# Fitting a nanobody to an NlpC/P60 domain-containing protein

A surface rich in carboxylates and exposed backbone is well served by water, and a binder must make up for the water it displaces. That is the problem at this site on an NlpC/P60 domain-containing protein from Alphaproteobacteria, where helices and loops mix such groups with basic and nonpolar side chains.

Target sequence: MRALDDVHIANAARRWLGTPYRHQASCLGHGADCLGVIRGVWREVVGEEPQALPPYAPGWARGGDAGALGEAAARWLERETGPQDPPPPGRVLLFRLARQGPITHCGIMVEGGGFVHAYQNRAVTLSRFGRYWQARLAGVFRFPLTEG

Starting nanobody: QVQLVESGGGSVQAGGSLRLSCAASGKIFKIKIWGWFRQAPGKEREGVAALATISDSTYYADSVKGRFTVSLDNAKNTVYLQMNSLKPEDTALYYCAARAALEGSPERKRSKLYWGQGTQVTVSA

A model of the two together, with the target as the first chain:
Amino acid sequence: MRALDDVHIANAARRWLGTPYRHQASCLGHGADCLGVIRGVWREVVGEEPQALPPYAPGWARGGDAGALGEAAARWLERETGPQDPPPPGRVLLFRLARQGPITHCGIMVEGGGFVHAYQNRAVTLSRFGRYWQARLAGVFRFPLTEG
Amino acid sequence: QVQLVESGGGSVQAGGSLRLSCAASGKIFKIKIWGWFRQAPGKEREGVAALATISDSTYYADSVKGRFTVSLDNAKNTVYLQMNSLKPEDTALYYCAARAALEGSPERKRSKLYWGQGTQVTVSA
């Protein structure tokens, strides 16, 4: 068995499968966007959220919010270095959906080579981490979990 | 602080059964996940079973699937490991672990991983 926390994170992420897409939402079974899934897993595994998120527009990766997802990840998560093919279960993945675009998408790695995400206004789904997603990978992060 | 106390270890012949218990105490706001680990002499500690408390999801190492069952008594803050069809290779020191958030404003924002002292399980041929 892998580390307890990795198993916990992957299970928490899978529970979001089928949650309808809703901008800025983080409500299991009722609504989430890609960040909303990460926030839900944070609440289950890490603890209460650090602070309320400010409102953000749909398509928030453009305009004034272009670096916001990457900056939030750097602030609240721990960047993982080294070989990541594929990233282990429990990792938060950040993606650039356009080759020269900003980081606009995220998901959570689970067992079996897939990851959970809310993509393109569709319900939360499981996608295989294959060549399409690997080419778009912009960063791999861990939840900040500590020994007692 | 959280304290985890295991009990129920002992010696049994192959094919037998044992039930381990792990009781948690302290100013606990929420236990998020329970885990059972084991360490045989000369080997690294390995995960055996886990139970996520919000979803009631359970997880098992392949070597114990179908033989071991993890369960929880929330009223007693106690997790159990029912071990059936025991084999000599199950001989190990078994540890309870829990990721728990304590009572308190900053403590609720970050859970921590706690370990028990371990209980010995010995399975003879």

Every structure and binding outcome here is a prediction from a modelled interface, not a measurement. Numbering runs sequentially along each chain, without an antibody scheme. Each round changes the incumbent, the best design so far, and is judged against it.

## 1. R99H

For the R99H variant, predicted binding is far worse. In CDR3, Arg99 forms a salt bridge with target Asp5, lies against Leu145 and hydrogen-bonds to the Thr146 backbone. The variant has no reliable placement on the target. Histidine, shorter and mostly neutral, probably cannot span those partners. Arg99 stays.

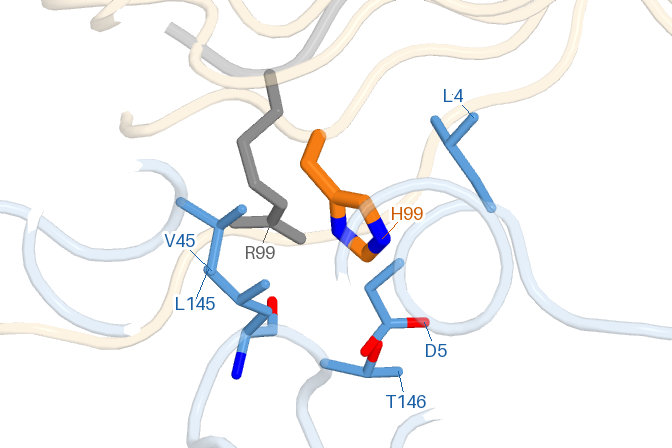
R99H, with the old side chain gray, the new one orange, and target Leu4, Asp5, Val45, Leu145 and Thr146 blue. Only one of the repeated predictions is pictured each time, with dashes for its possible hydrogen bonds; only those that persist from model to model count as bonds in the text.

## 2. K109R

K109R leaves modelled target engagement comparable to the incumbent's. Lys109 in CDR3 hydrogen-bonds to the backbone of target Pro50, whereas arginine rests against Glu48 and Gln51. Binder Arg110 and Tyr114 lose their packing on target Pro144 and Gly148. Gains and losses appear to cancel, and lysine is kept.

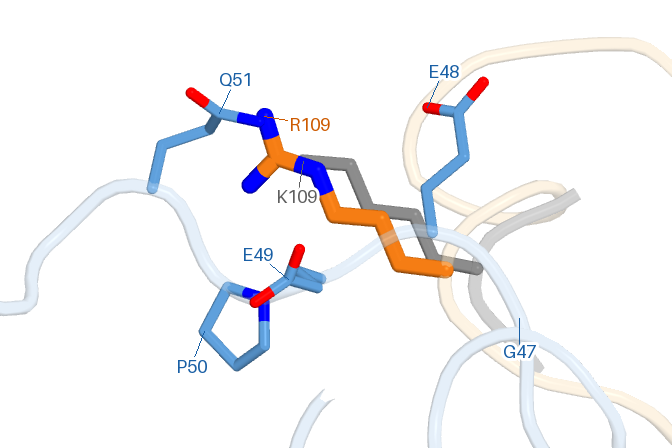
K109R beside target Gly47 through Gln51.

## 3. R99F and R108S

Together, R99F and R108S make the nanobody a far worse predicted binder, with no dependable pose. Phenylalanine cannot replace Arg99's salt bridge to target Asp5. Arg108, also in CDR3, lies along target Glu48 and pairs with its backbone, and serine offers much less surface. Either loss could matter, and neither change is kept.

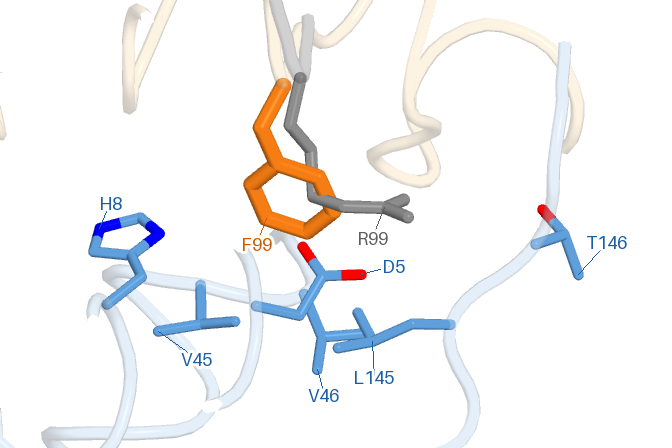
R99F laid onto the earlier pose, near target Asp5, His8, Leu145 and Thr146.

## 4. G35L and R108V

Under G35L and R108V, computed affinity falls steeply. Gly35 in CDR1 only grazes target Leu4, and Arg108 lies along target Glu48. No credible complex emerges, so explanations are tentative: leucine may crowd its neighbors, or branched valine may suit the CDR3 loop poorly. The incumbent stands.

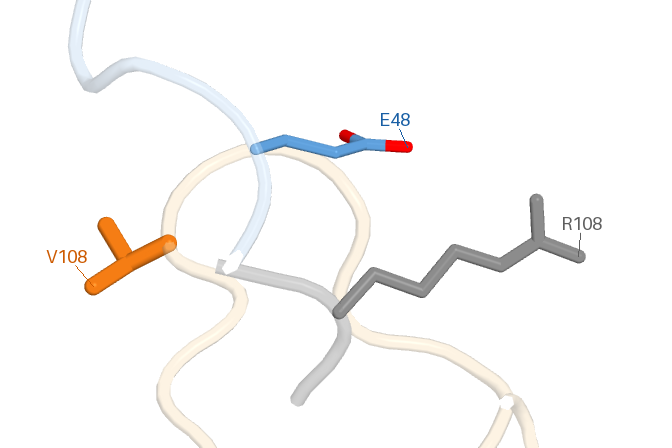
R108V laid onto the earlier pose, beside target Glu48.

## 5. Y59Q

Following Y59Q, the target is expected to be bound better. Tyr59 in CDR2 touches target Val7 and Asn11 and hydrogen-bonds to the latter. Glutamine keeps only the Val7 contact, and binder Tyr114 leaves target Gly148. These losses do not explain the gain, though a slimmer side chain may fit the helix more easily. Y59Q is carried forward.

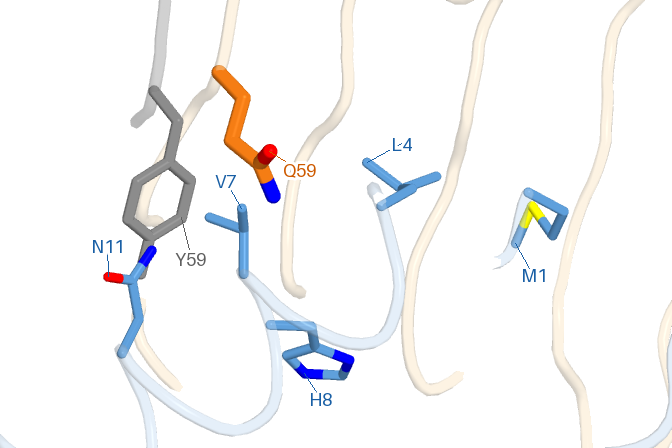
Y59Q near target Leu4, Val7, His8 and Asn11.

## 6. S111M and L113N

For the S111M and L113N variant, the modelled interface is weaker. In CDR3, Ser111 hydrogen-bonds to the backbone of target Val45 and Val46, while methionine, lacking a hydroxyl, makes only glancing contacts. Leu113 rests on target Met1 and Glu147, while asparagine meets Leu4 and hydrogen-bonds to Asp5. The binder shifts, gaining contacts along that helix, but its Lys32 loses target Arg43 and Glu44. Both changes are dropped.

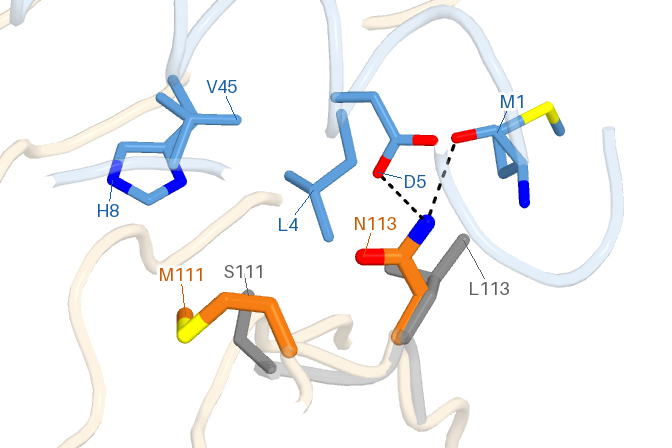
S111M and L113N, with the old binder laid onto the new pose, near target Met1, Leu4, Asp5, His8 and Val45.

## 7. K32D

K32D greatly reduces predicted engagement. Lys32 in CDR1 hydrogen-bonds to the backbone of target Arg43 and leans on Glu44. The aspartate variant finds no convincing pose, plausibly because a short carboxylate cannot donate that bond and is repelled by the glutamate. It is discarded.

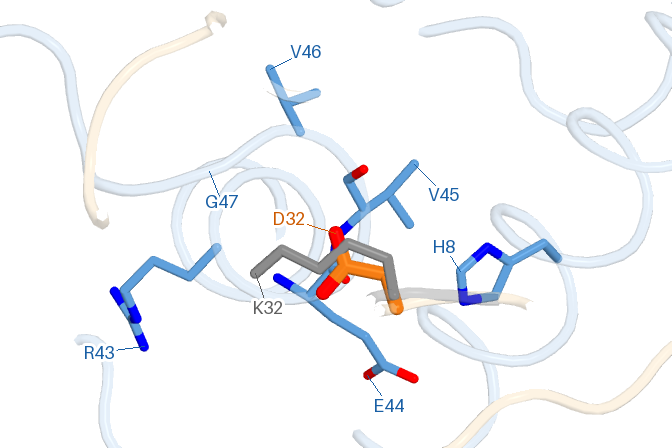
K32D laid onto the earlier pose, near target His8 and Arg43 through Gly47.

## 8. S57I

S57I makes the nanobody a better predicted binder. Ser57 in CDR2 hardly reaches target Asn11, whereas isoleucine settles against it. Even a polar residue offers surface for packing, and the added bulk probably fills a gap there. Ile57 joins the incumbent.

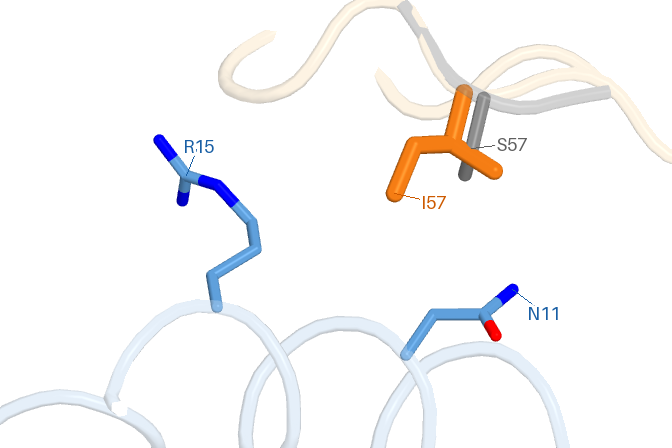
S57I beside target Asn11 and Arg15.

## 9. I54R

Under I54R, expected affinity drops sharply. Ile54 in CDR2 sits against target Glu44. Arginine keeps that contact but brings its positive charge close to target Arg15, and binder Lys32 loses its hold on target Arg43, Glu44 and Val45. Repulsion is a likely cause: an acidic partner does not invite a cation if another already sits nearby. Ile54 remains.

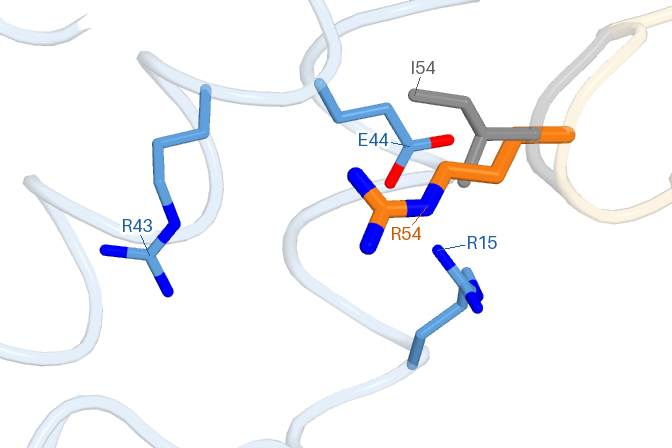
I54R among target Arg15, Arg43 and Glu44.

## 10. S55Q and K109R

Following S55Q and K109R, the target is predicted to be bound far less well. In CDR2, Gln55 keeps serine's contact with target Arg15 and adds a hydrogen bond to Glu44. Binder residue 109 only skims the target before and after. Binder Lys32 trades its backbone bond from target Arg43 to Glu44, and Arg108 loses its backbone pairing with target Glu48. K109R was neutral in an earlier design, which casts suspicion on glutamine without isolating it. Neither is adopted.

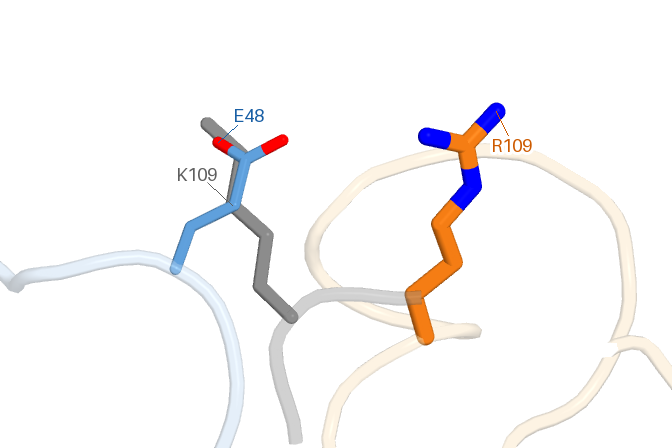
K109R beside target Glu48, with the old binder laid onto the new pose.

## 11. F29R and R108K

For the F29R and R108K variant, computed binding is worse. Phe29 in CDR1 brushes target Glu48, which the incumbent's Arg108 holds through packing, backbone pairing and a salt bridge. Neither replacement makes a steady contact. The pose shifts, costing hydrogen bonds to the backbone of target Arg43 and Val45. Positive charge alone seems insufficient here, and the pair is set aside.

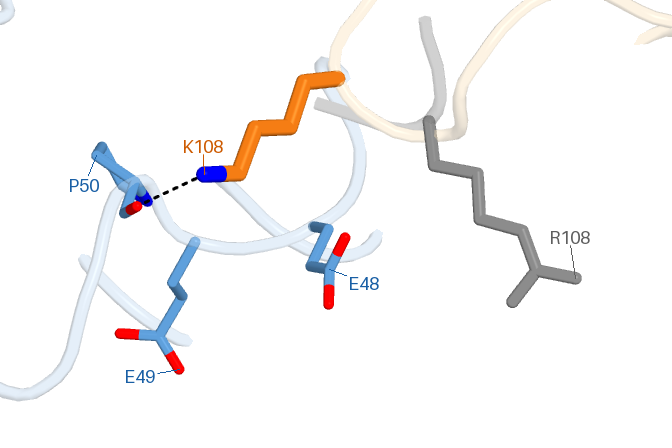
R108K near target Glu48, Glu49 and Pro50.

## 12. R108F and L113V

R108F with L113V strongly reduces modelled engagement, leaving no trustworthy pose. Phenylalanine cannot form the salt bridge to target Glu48, and valine has less reach toward target Met1 and Glu147. Their effects cannot be separated, and the incumbent holds.

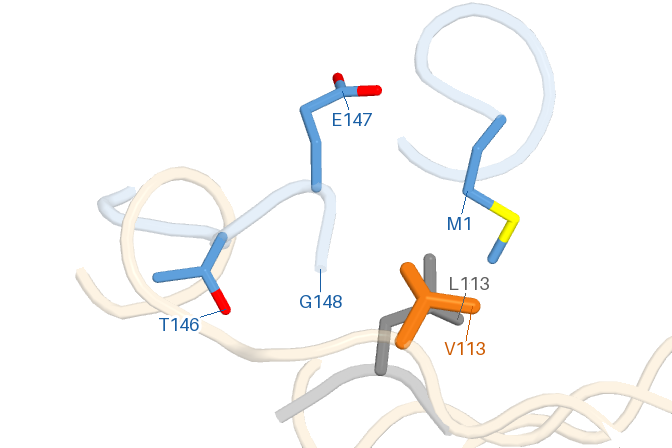
L113V laid onto the earlier pose, near target Met1 and Thr146 through Gly148.

## 13. K32R and I33L

K32R and I33L improve the nanobody's predicted binding. Arg32 keeps lysine's bond to the backbone of target Arg43, adds one to that of Glu44, and extends its packing to Val46 and Gly47. Its CDR1 neighbor Leu33 retains target His8 but gives up Leu4. Elsewhere, binder Gln59 gains a bond to the target's Leu4 backbone and Ala52 meets target His8, while Ser111 loses its bond to target Val45.

Arginine's broad guanidinium group can donate to neighboring carbonyls at once, which may explain the gain, but neither change is tested alone. Both are carried forward.

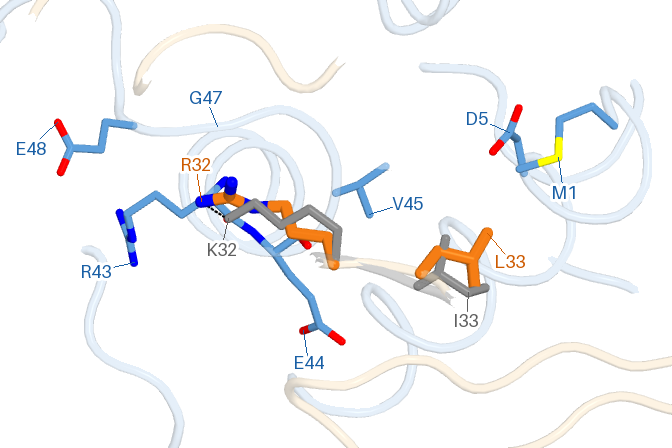
K32R and I33L with target Arg43, Glu44, Val45 and Gly47.

## 14. S55K

Under S55K, computed affinity moves far downward. Ser55 nestles against target Arg15, which lysine scarcely contacts. Binder Ile54 now meets that arginine, and Ile57 loses target Asn11. Like charges may contribute, but neutral glutamine also appears in a poor variant, so size could be the shared problem. Serine stays.

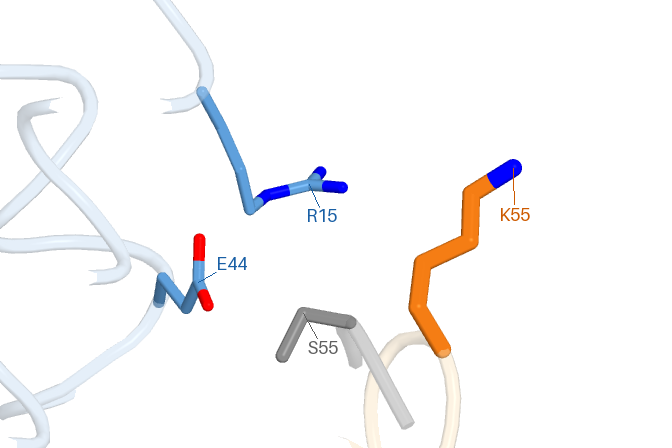
S55K near target Arg15 and Glu44.

## 15. F29Y

Following F29Y, the target is expected to be bound about as well as before. Phe29 now lies against target Glu48, and tyrosine hydrogen-bonds to it instead. The new bond may only repay the cost of displacing water. Phe29 is retained.

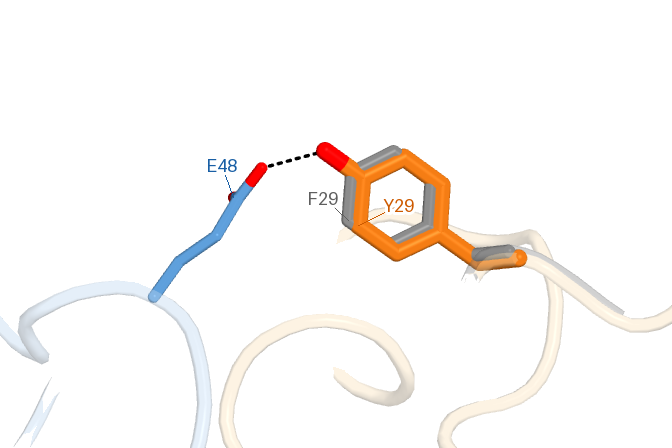
F29Y beside target Glu48.

## 16. I57Y and R99K

For the I57Y and R99K variant, predicted binding is weaker. Tyr57 keeps target Asn11 and adds Val7, while binder Gln59 loses its bond to the target's Leu4 backbone. Lys99 preserves the salt bridge to target Asp5 and the Met1 contact, but loses Leu145 and the Thr146 backbone. This suggests arginine supplies more than charge, although tyrosine may share the blame. Both are dropped.

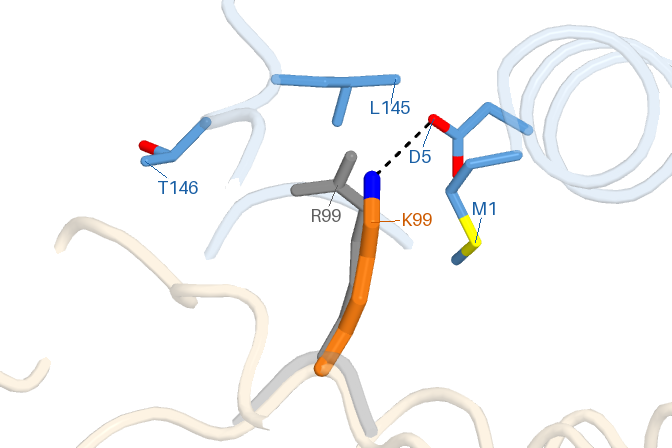
R99K among target Met1, Asp5, Leu145 and Thr146.

## 17. A52H

A52H reduces modelled engagement. Ala52 in CDR2 touches target His8, and histidine also reaches Val7 and Asn11. However, binder Leu33 loses target His8, and Gln59 loses its bond to the target's Leu4 backbone. The ring seems to gain contacts at its neighbors' expense, so alanine stays.

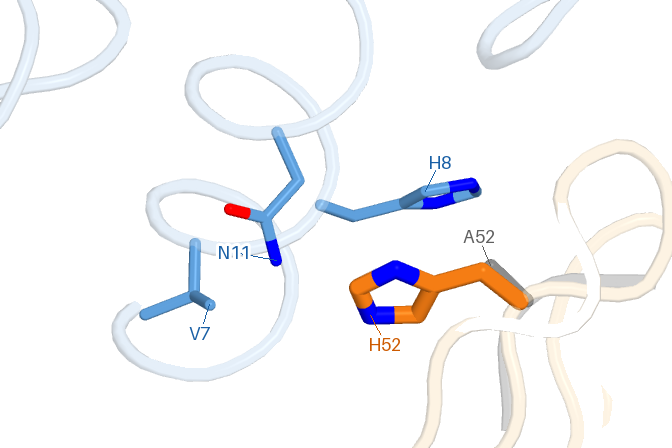
A52H against target Val7, His8 and Asn11.

## The final design

The best design is the incumbent from round 13, carrying K32R, I33L, S57I and Y59Q. Its predicted binding is far better than the starting nanobody's, and its interface is modelled with confidence.

Final sequence: QVQLVESGGGSVQAGGSLRLSCAASGKIFKIRLWGWFRQAPGKEREGVAALATISDITQYADSVKGRFTVSLDNAKNTVYLQMNSLKPEDTALYYCAARAALEGSPERKRSKLYWGQGTQVTVSA

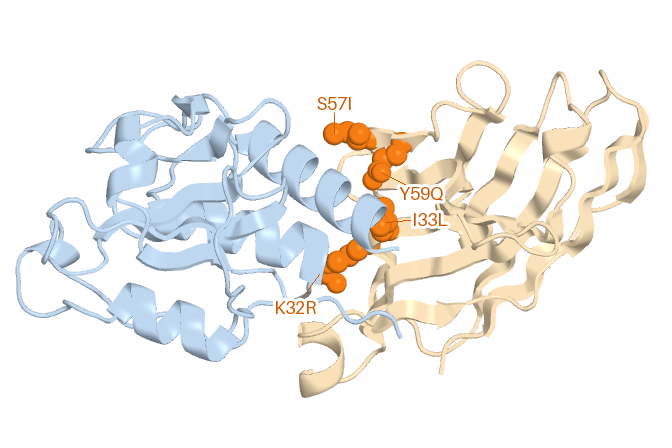
The final complex, with the target pale blue, the binder pale orange, and side chains that differ from the start as orange spheres.

## What this target wants

The predictions favor arginines that combine hydrogen bonding with packing: binder Arg32 along target Arg43 through Gly47, Arg99 between target Asp5 and the Thr146 backbone, and Arg108 on target Glu48. Support for Arg108 comes only from paired changes, as it does for Leu33 on target His8, Ser111 on the target's Val46 backbone and Leu113 on target Met1 and Glu147.

Facing the target's first helix, they favor modest side chains in CDR2: small residues at 52 and 55, isoleucine at 54 and 57, and glutamine at 59.

They disfavor an acid at binder position 32, cations at 54 or 55 near target Arg15, replacement of Arg99 or Arg108, and added bulk that costs existing hydrogen bonds to the target's backbone.